The surface this binder covers is a largely hydrophobic helix face, with neighbouring strands and an arginine-bearing loop, on an adenylate and guanylate cyclase catalytic domain-containing protein from Alphaproteobacteria. All structures and binding effects described here are computed, and none has been measured.

Target sequence: MREQRRLAAIVSADVAGYSRLMGRDESGTLAALKAIRQDVVDPEIAKQGGRIVKTTGDGLLLEFPSVVNAVRSALEVQTAMAGRTADIAEDRRITFRIGINLGDIIVDGGRHLRGRRQRRRPLTGDRPTWRHLHIEPRA

The starting design is an 89-residue minibinder that meets the target with its first two helices: MSEEEEEEEEEEEEEERRRLIREIERLAVELLAAIQGDRRMSEEKRRRLVEQVLRILERMERSRNADGPDELIRLKEELEELFRRFRAQ

The predicted pose of the binder on its target:
């Protein structure tokens, strides 16, 4: 298996106001989220070469081969969601919060190399600066 | 030039490339965040600016393992100019 190189882009996504939506209509919210995963999210992740690292109730942790893939995926998802929910009242509309994080993480066959081969930091005391980019809903 | 000197020169160029890539990514993320947060901008203009940033990042990815840092320096300069134009509007 070929070693993956350099920074992978990590994306976190969840549903804005999830508890409110579930409290109002649990079965409808779950059905809509299932459909959105099948129709929008999973196709866009696959299109950009991403993978799901972890799932939680309303959230996903994703990994993409590059920041370009991550940004394109996030923008396309938000565009598709805006179109999909245009006729739904704002307070009932499912919208995603999407964040993209970058860092010096080397991915090797699904492993991170931090504790094994990588020196933690240069002797000069430099440290990586993590950046977080929010990709807003389009509506 | 000895083999040791060639290896040192290659390591210096690789370190410079890595530095430039991190700076390009940092500038791109900062600019994208600024573009996404600008409520005055039309959607058409926002899409065009985002696409310009993404094209720079795509060129960076194609140049990631290229010899020497020349293309990466040019890409960084393009991002800096795009940032200046964005701020001047």
């Amino acid at each position: 298996m070929r070693e993956q190189r350099r920074l992978a882009a990590i994306v976190s996504a969840d549903v804005a106001g999830y508890s409110r939506l579930m409290g109002r209509d649990e079965s409808g919210t779950l059905a809509a989220l299932k459909a959105i995963r099948q129709d929008v999210v999973d196709p866009e992740i696959a299109k950009q070469g991403g993978r799901i690292v972890k799932t939680t109730g309303d959230g996903l942790l994703l990994e993409f081969p590059s920041v370009v893939n991550a940004v394109r995926s996030a923008l396309e998802v938000q565009t598709a969601m805006a179109g999909r929910t245009a006729d739904i009242a704002e307070d009932r509309r499912i919208t995603f919060r999407i964040g993209i994080n970058l860092g010096d993480i080397i991915v090797d066959g699904g492993r991170h190399l931090r504790g094994r081969r990588q020196r933690r930091r240069p002797l000069t005391g430099d440290r990586p600066t993590w950046r977080h980019l929010h990709i807003e809903p389009r509506a | 030039m000895s083999e040791e000197e060639e290896e040192e020169e290659e390591e210096e160029e690789e370190e410079e490339r890595r530095r430039l890539i991190r700076e390009i990514e940092r500038l791109a993320v900062e600019l994208l965040a600024a573009i996404q947060g600008d409520r005055r901008m039309s959607e058409e203009k926002r899409r065009r600016l985002v696409e310009q940033v993404l094209r720079i990042l795509e060129r960076m990815e194609r140049s990631r393992n290229a010899d020497g840092p020349d293309e990466l320096i040019r890409l960084k300069e393009e991002l800096e100019e795009l940032f200046r134009r964005f701020r001047a509007q």

Each mutant is made from, and compared with, the working design, meaning the best one so far.

V50M, in the binder's second helix, gives a large predicted gain. Val50 only grazes the target's Leu75, whereas the longer, flexible methionine packs against it, and the binder adopts a different pose. Better reach to this hydrophobic patch is a plausible cause, though the new pose may contribute too. Met50 is kept.

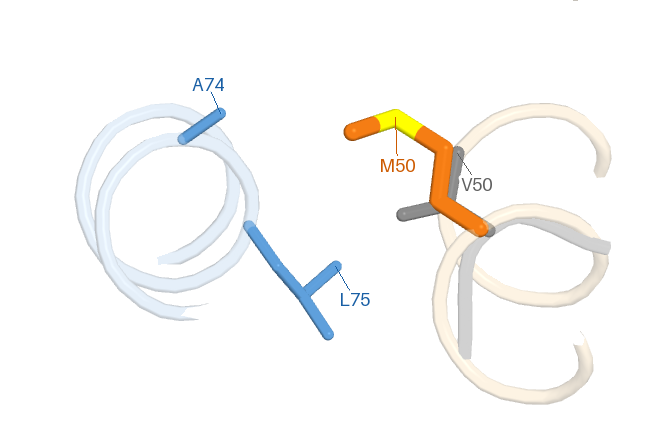
V50M with target Ala74 and Leu75, the old binder overlaid on the new pose (old side chain gray, new one orange, target residues blue). These views use one predicted model apiece and draw its polar contacts as dashes; the discussion ignores those that don't recur across predictions.

L54G is predicted to be very damaging. The binder's Leu54 lies against target Val71, Arg72 and Leu75, and with glycine there no reliable pose emerges. The swap removes a side chain and makes the helix more flexible, either of which could be responsible.

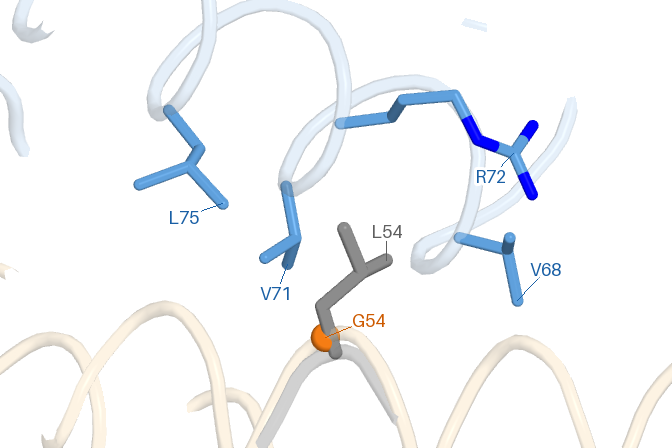
L54G placed on the earlier pose, with target Val68, Val71, Arg72 and Leu75.

With Q36A, in the first helix, predicted binding is reduced. Gln36 hydrogen-bonds to the backbone of target Ile98, while alanine rests against target Leu133 instead. The pose shifts, and although new contacts form, those from binder Glu25, Glu51 and Glu61 to the target helix disappear. The hydrogen bond may help hold this pose in register.

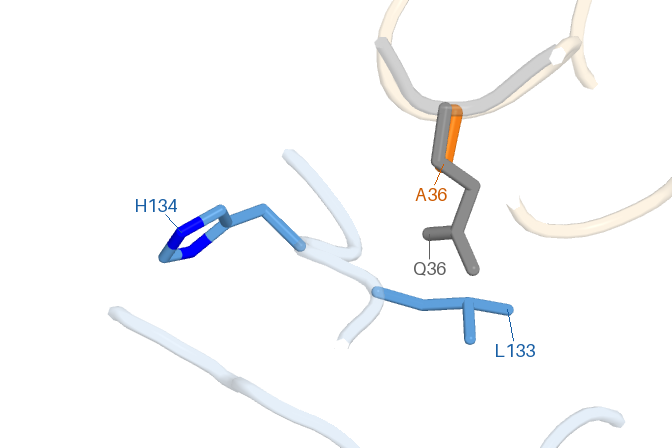
Q36A with target Leu133 and His134, the old binder overlaid on the new pose.

R47L is expected to be a stronger binder. Both side chains reach from the second helix to target Leu75 and Gln78, so the partners stay the same. Leucine probably suits them by offering a compact hydrophobic surface with no charge to keep solvated. Leu47 joins Met50 in the working design.

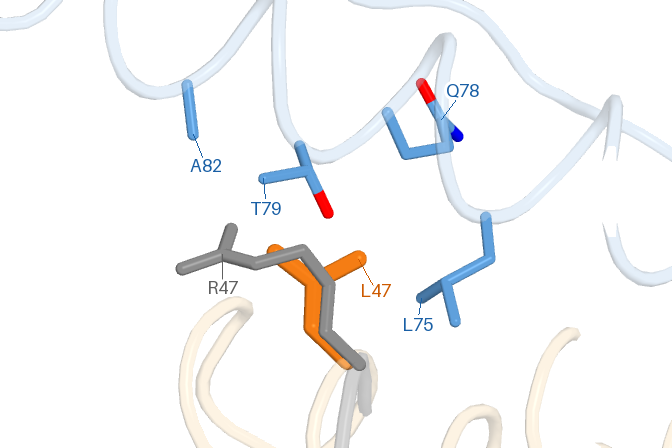
R47L beside target Leu75, Gln78, Thr79 and Ala82.

E61F brings a large predicted loss. The binder's Glu61 sits against target Val68, but phenylalanine meets target Leu75, Ile135 and Glu136 in a different pose. The ring seems to favor another patch at the expense of the existing arrangement.

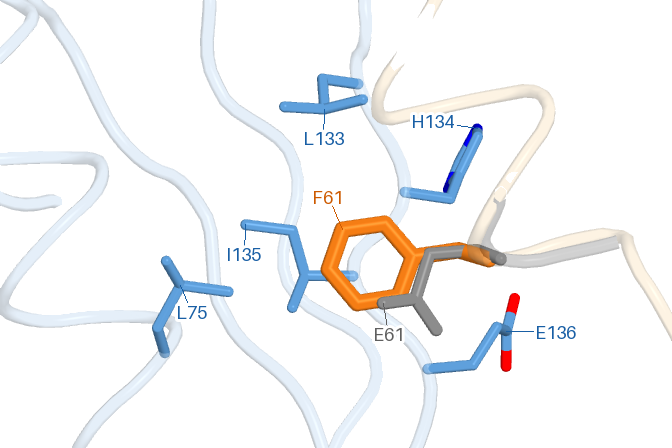
E61F with target Leu75 and Leu133 through Glu136, the old binder overlaid on the new pose.

The double mutant E25I and L47Y ranks far worse. Binder position 25, in the first helix, trades target Val67 for Leu102, and Tyr47 finds no lasting contact where leucine had target Leu75 and Gln78. The binder docks differently, and this mutant cannot separate the effects of the two swaps.

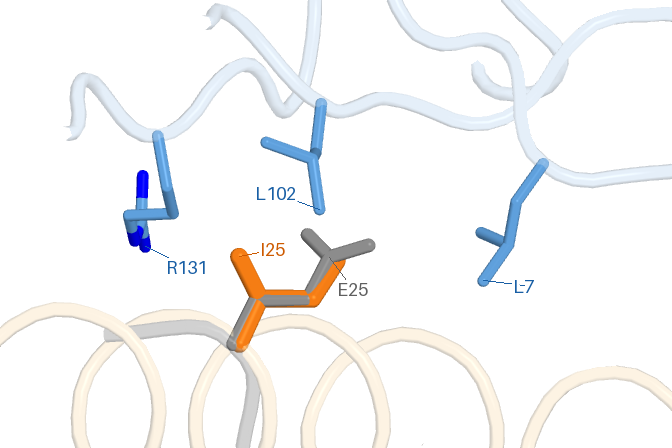
E25I with target Leu7, Leu102 and Arg131, the old binder overlaid on the new pose.

For L54Y, the result is a predicted loss. Tyrosine keeps leucine's contacts with target Val71 and Arg72 and adds Val68 and Leu75, but the salt bridge from binder Glu58 to target Arg72 breaks. The bulky ring may disturb that pairing, so touching more of the target need not help.

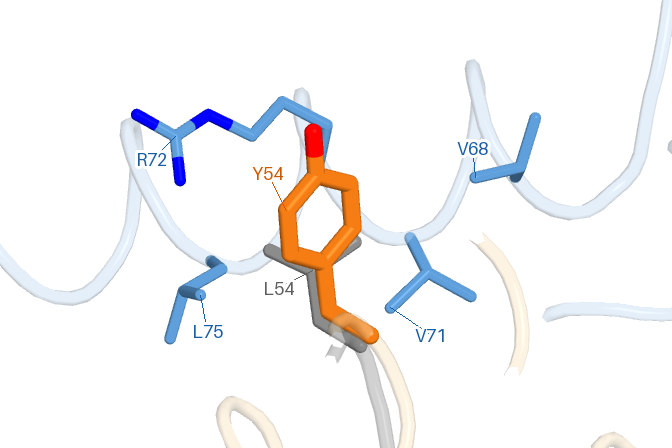
L54Y among target Val68, Val71, Arg72 and Leu75.

Combining E25Y with M50F is expected to give a much weaker binder. In the working design, Glu25 contacts target Val67 and Met50 contacts target Ala74 and Leu75, but the mutant cannot be placed with confidence. Rigid rings may fit poorly where flexible chains sat, though either swap could be the cause.

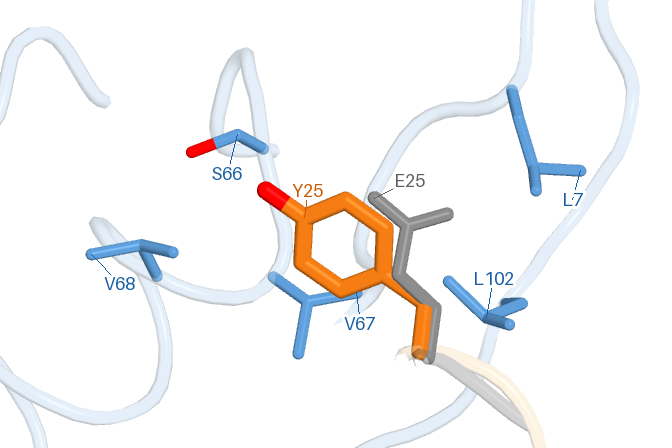
E25Y placed on the earlier pose, with target Leu7, Ser66, Val67, Val68 and Leu102.

E43Q with E51R leaves predicted binding essentially unchanged. In the binder's second helix, position 43 still just brushes target Gln78, and position 51 still leans on target Leu75 despite its reversed charge, perhaps through the aliphatic stem both residues have. The pose shifts and binder Met50 loses target Ala74, with no evident net cost. Neither swap is kept.

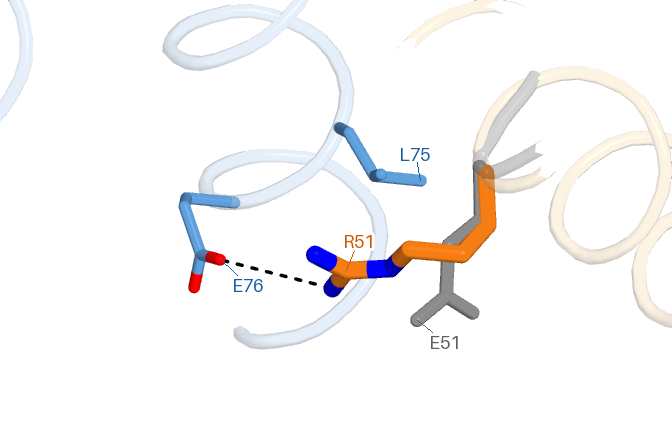
E51R with target Leu75 and Glu76, the old binder overlaid on the new pose.

M60L together with E61K is predicted to be highly damaging. Binder position 60 loses its faint contact with target Val68, and Lys61 only skims that valine where glutamate packed against it. The shifted pose also lacks the hydrogen bond from binder Gln36 to target Ile98. A loosened hold in both places could explain the result.

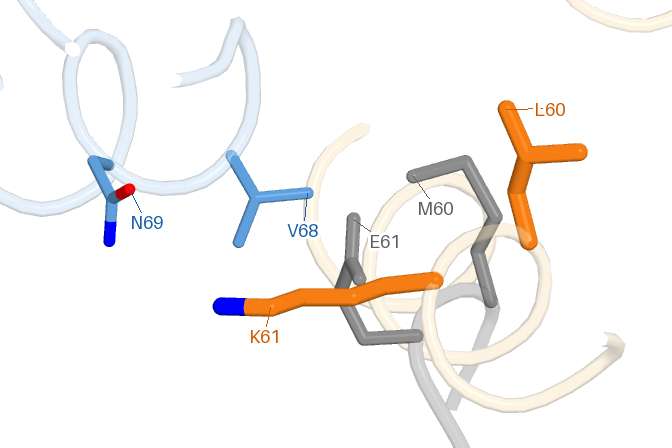
E61K and M60L near target Val68 and Asn69.

L47P sharply reduces predicted binding. Proline hardly reaches target Leu75 and gives up Gln78. As the pose shifts, binder Met50, Glu51 and Leu57 lose target Ala74, Leu75 and Val71, respectively. Proline cannot donate a backbone hydrogen bond, so a distorted second helix is a likely reason.

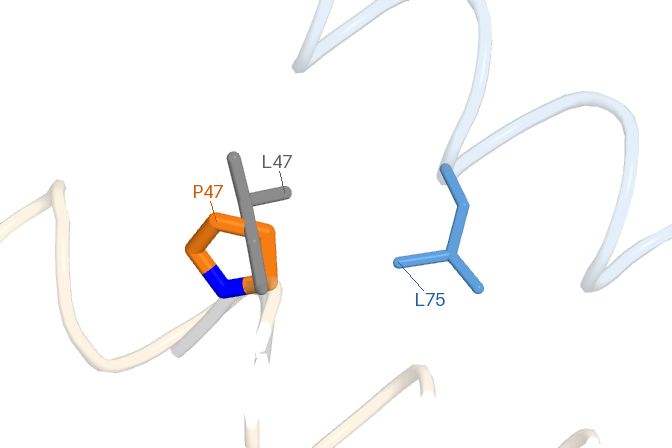
L47P with target Leu75, the old binder overlaid on the new pose.

E25L ranks far worse than the working design. Like the isoleucine tried earlier, leucine leaves target Val67 for Leu102 in a different pose, this time with no second swap involved. A hydrophobic residue here appears to encourage a competing way of docking.

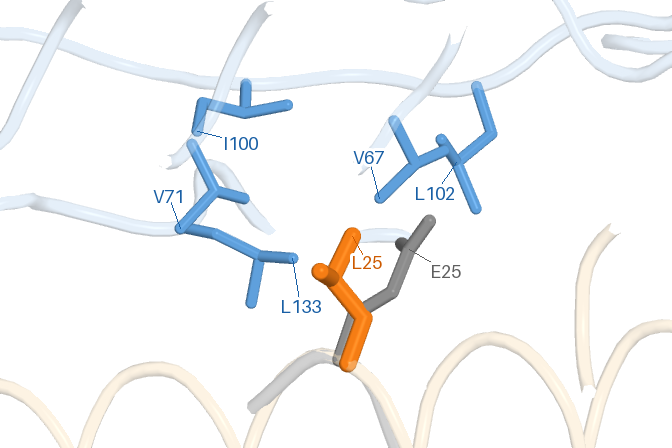
E25L with target Val67, Val71, Ile100, Leu102 and Leu133, the old binder overlaid on the new pose.

L47F is expected to make a weaker binder. Phenylalanine retains target Leu75 and Gln78, while binder Met50 loses target Ala74. That contact also vanishes in the E43Q and E51R mutant without a penalty, so it is an incomplete explanation. The ring may simply fit less well than leucine.

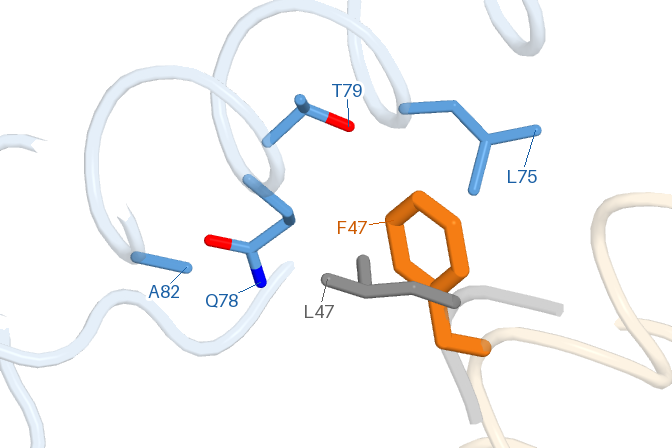
L47F beside target Leu75, Gln78, Thr79 and Ala82.

L47I produces a large predicted loss. Leucine's packing against target Leu75 and Gln78 gives way to a complex too uncertain to interpret. Isoleucine branches closer to the backbone and favors helices less, which may matter, but the contacts do not explain so large an effect.

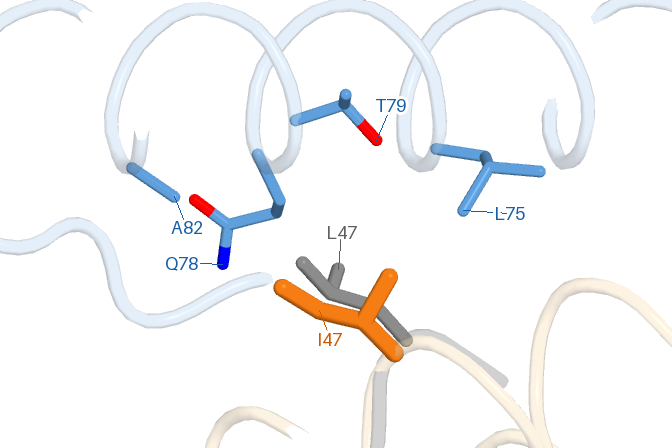
L47I placed on the earlier pose, with target Leu75, Gln78, Thr79 and Ala82.

With V29A, predicted binding is greatly reduced. From the binder's first helix, Val29 spans Val67 on the target helix and Asn101 and Leu102 on a target strand. Alanine makes only glancing contact with target Ile100, and is presumably too short to fill that junction.

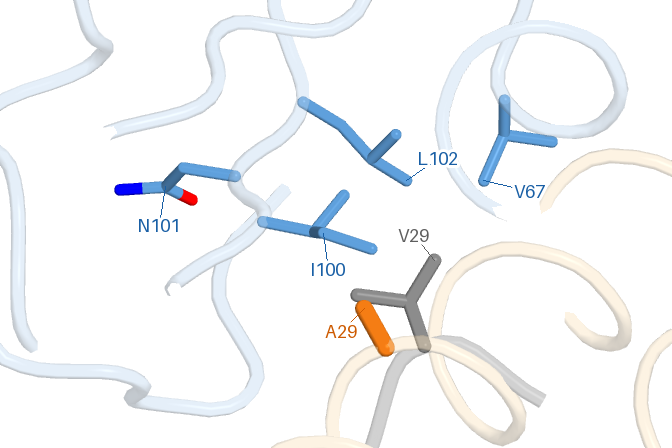
V29A among target Val67, Ile100, Asn101 and Leu102.

R26Y paired with E30D improves predicted binding. In the first helix, Tyr26 packs against target Leu102, which arginine scarcely reached, while position 30 has no stable target contact before or after. The pose shifts so that binder Glu61 forms a salt bridge with target Arg6, and binder Arg64 settles against the same arginine despite their like charges. Tyrosine's broad hydrophobic face is an appealing explanation, but neither swap is tested alone. Both enter the working design.

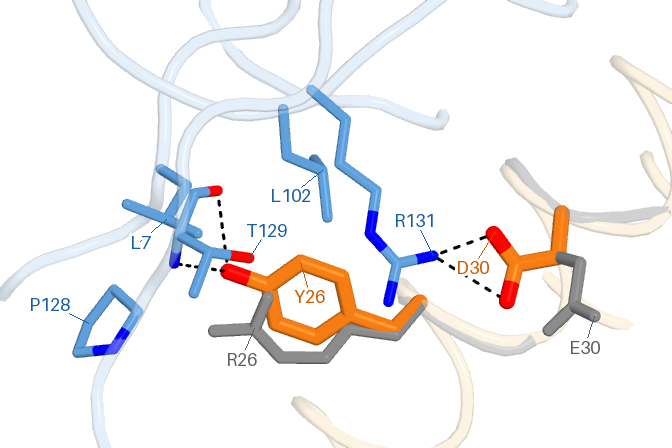
R26Y and E30D with target Leu7, Leu102, Pro128, Thr129 and Arg131, the old binder overlaid on the new pose.

E25S is predicted to be severely damaging. Serine still touches target Val67, but the pose moves. Binder Gln36 picks up target His134, while binder Leu47 loses target Leu75 and Gln78 and binder Met50 loses target Ala74. Polarity alone seems insufficient here, and glutamate's length or charge may help orient the whole binder.

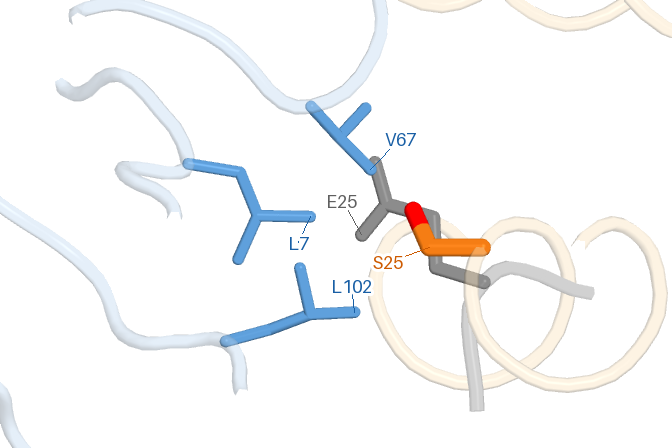
E25S near target Leu7, Val67 and Leu102.

The mutant carrying E51R and V53L ranks worse. Arg51 keeps glutamate's contact with target Leu75, and Leu53 grazes target Val71 where valine had no steady partner. In the shifted pose, binder Leu32 loses target Val71 and binder Leu47 loses target Leu75. Since E51R is predicted to be tolerated alongside E43Q, crowding by Leu53 is a reasonable suspicion, though that comparison uses an earlier working design.

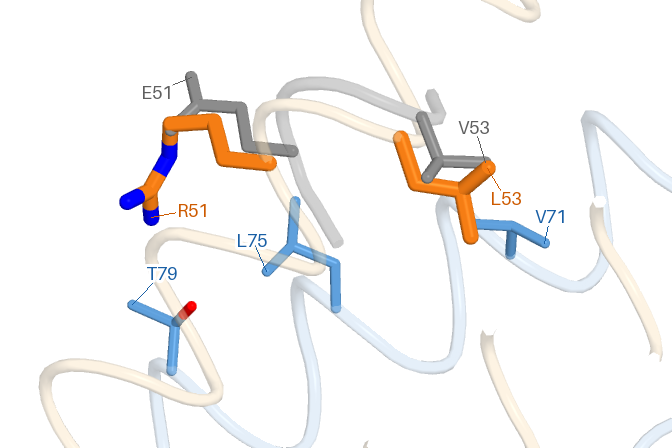
E51R and V53L near target Val71, Leu75 and Thr79.

The best design overall carries V50M, R47L, R26Y and E30D. It ranks far better than the start and has a confidently predicted interface.

Final sequence: MSEEEEEEEEEEEEEERRRLIREIEYLAVDLLAAIQGDRRMSEEKRLRLMEQVLRILERMERSRNADGPDELIRLKEELEELFRRFRAQ

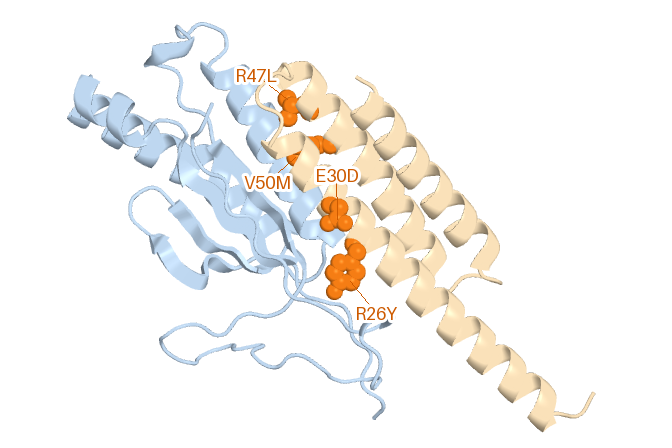
The whole final complex, with the target pale blue, the binder pale orange and the side chains that differ from the start as orange spheres.

The predictions favor a binder that covers the target helix with closely fitted, nonaromatic hydrophobic side chains: Leu47 on target Leu75 and Gln78, Met50 on target Ala74 and Leu75, Leu54 on target Val71 and Arg72, and Leu57 on target Val67 and Val71. From the first helix, they favor Val29 and Tyr26 (tested only with Asp30) against target Leu102, and Leu32 against target Val71.

Around that core, they favor binder glutamates, with Glu25 on target Val67 and with Glu58 and Glu61 paired to target Arg72 and Arg6, respectively. Glutamine is also preferred to alanine at binder position 36, although its hydrogen bond is not among the final contacts. The binder changes they disfavor are shrinking positions 29 or 54, putting an aromatic ring at 47, 54 or 61, using proline or isoleucine at 47, and replacing Glu25 with a hydrophobic or small residue.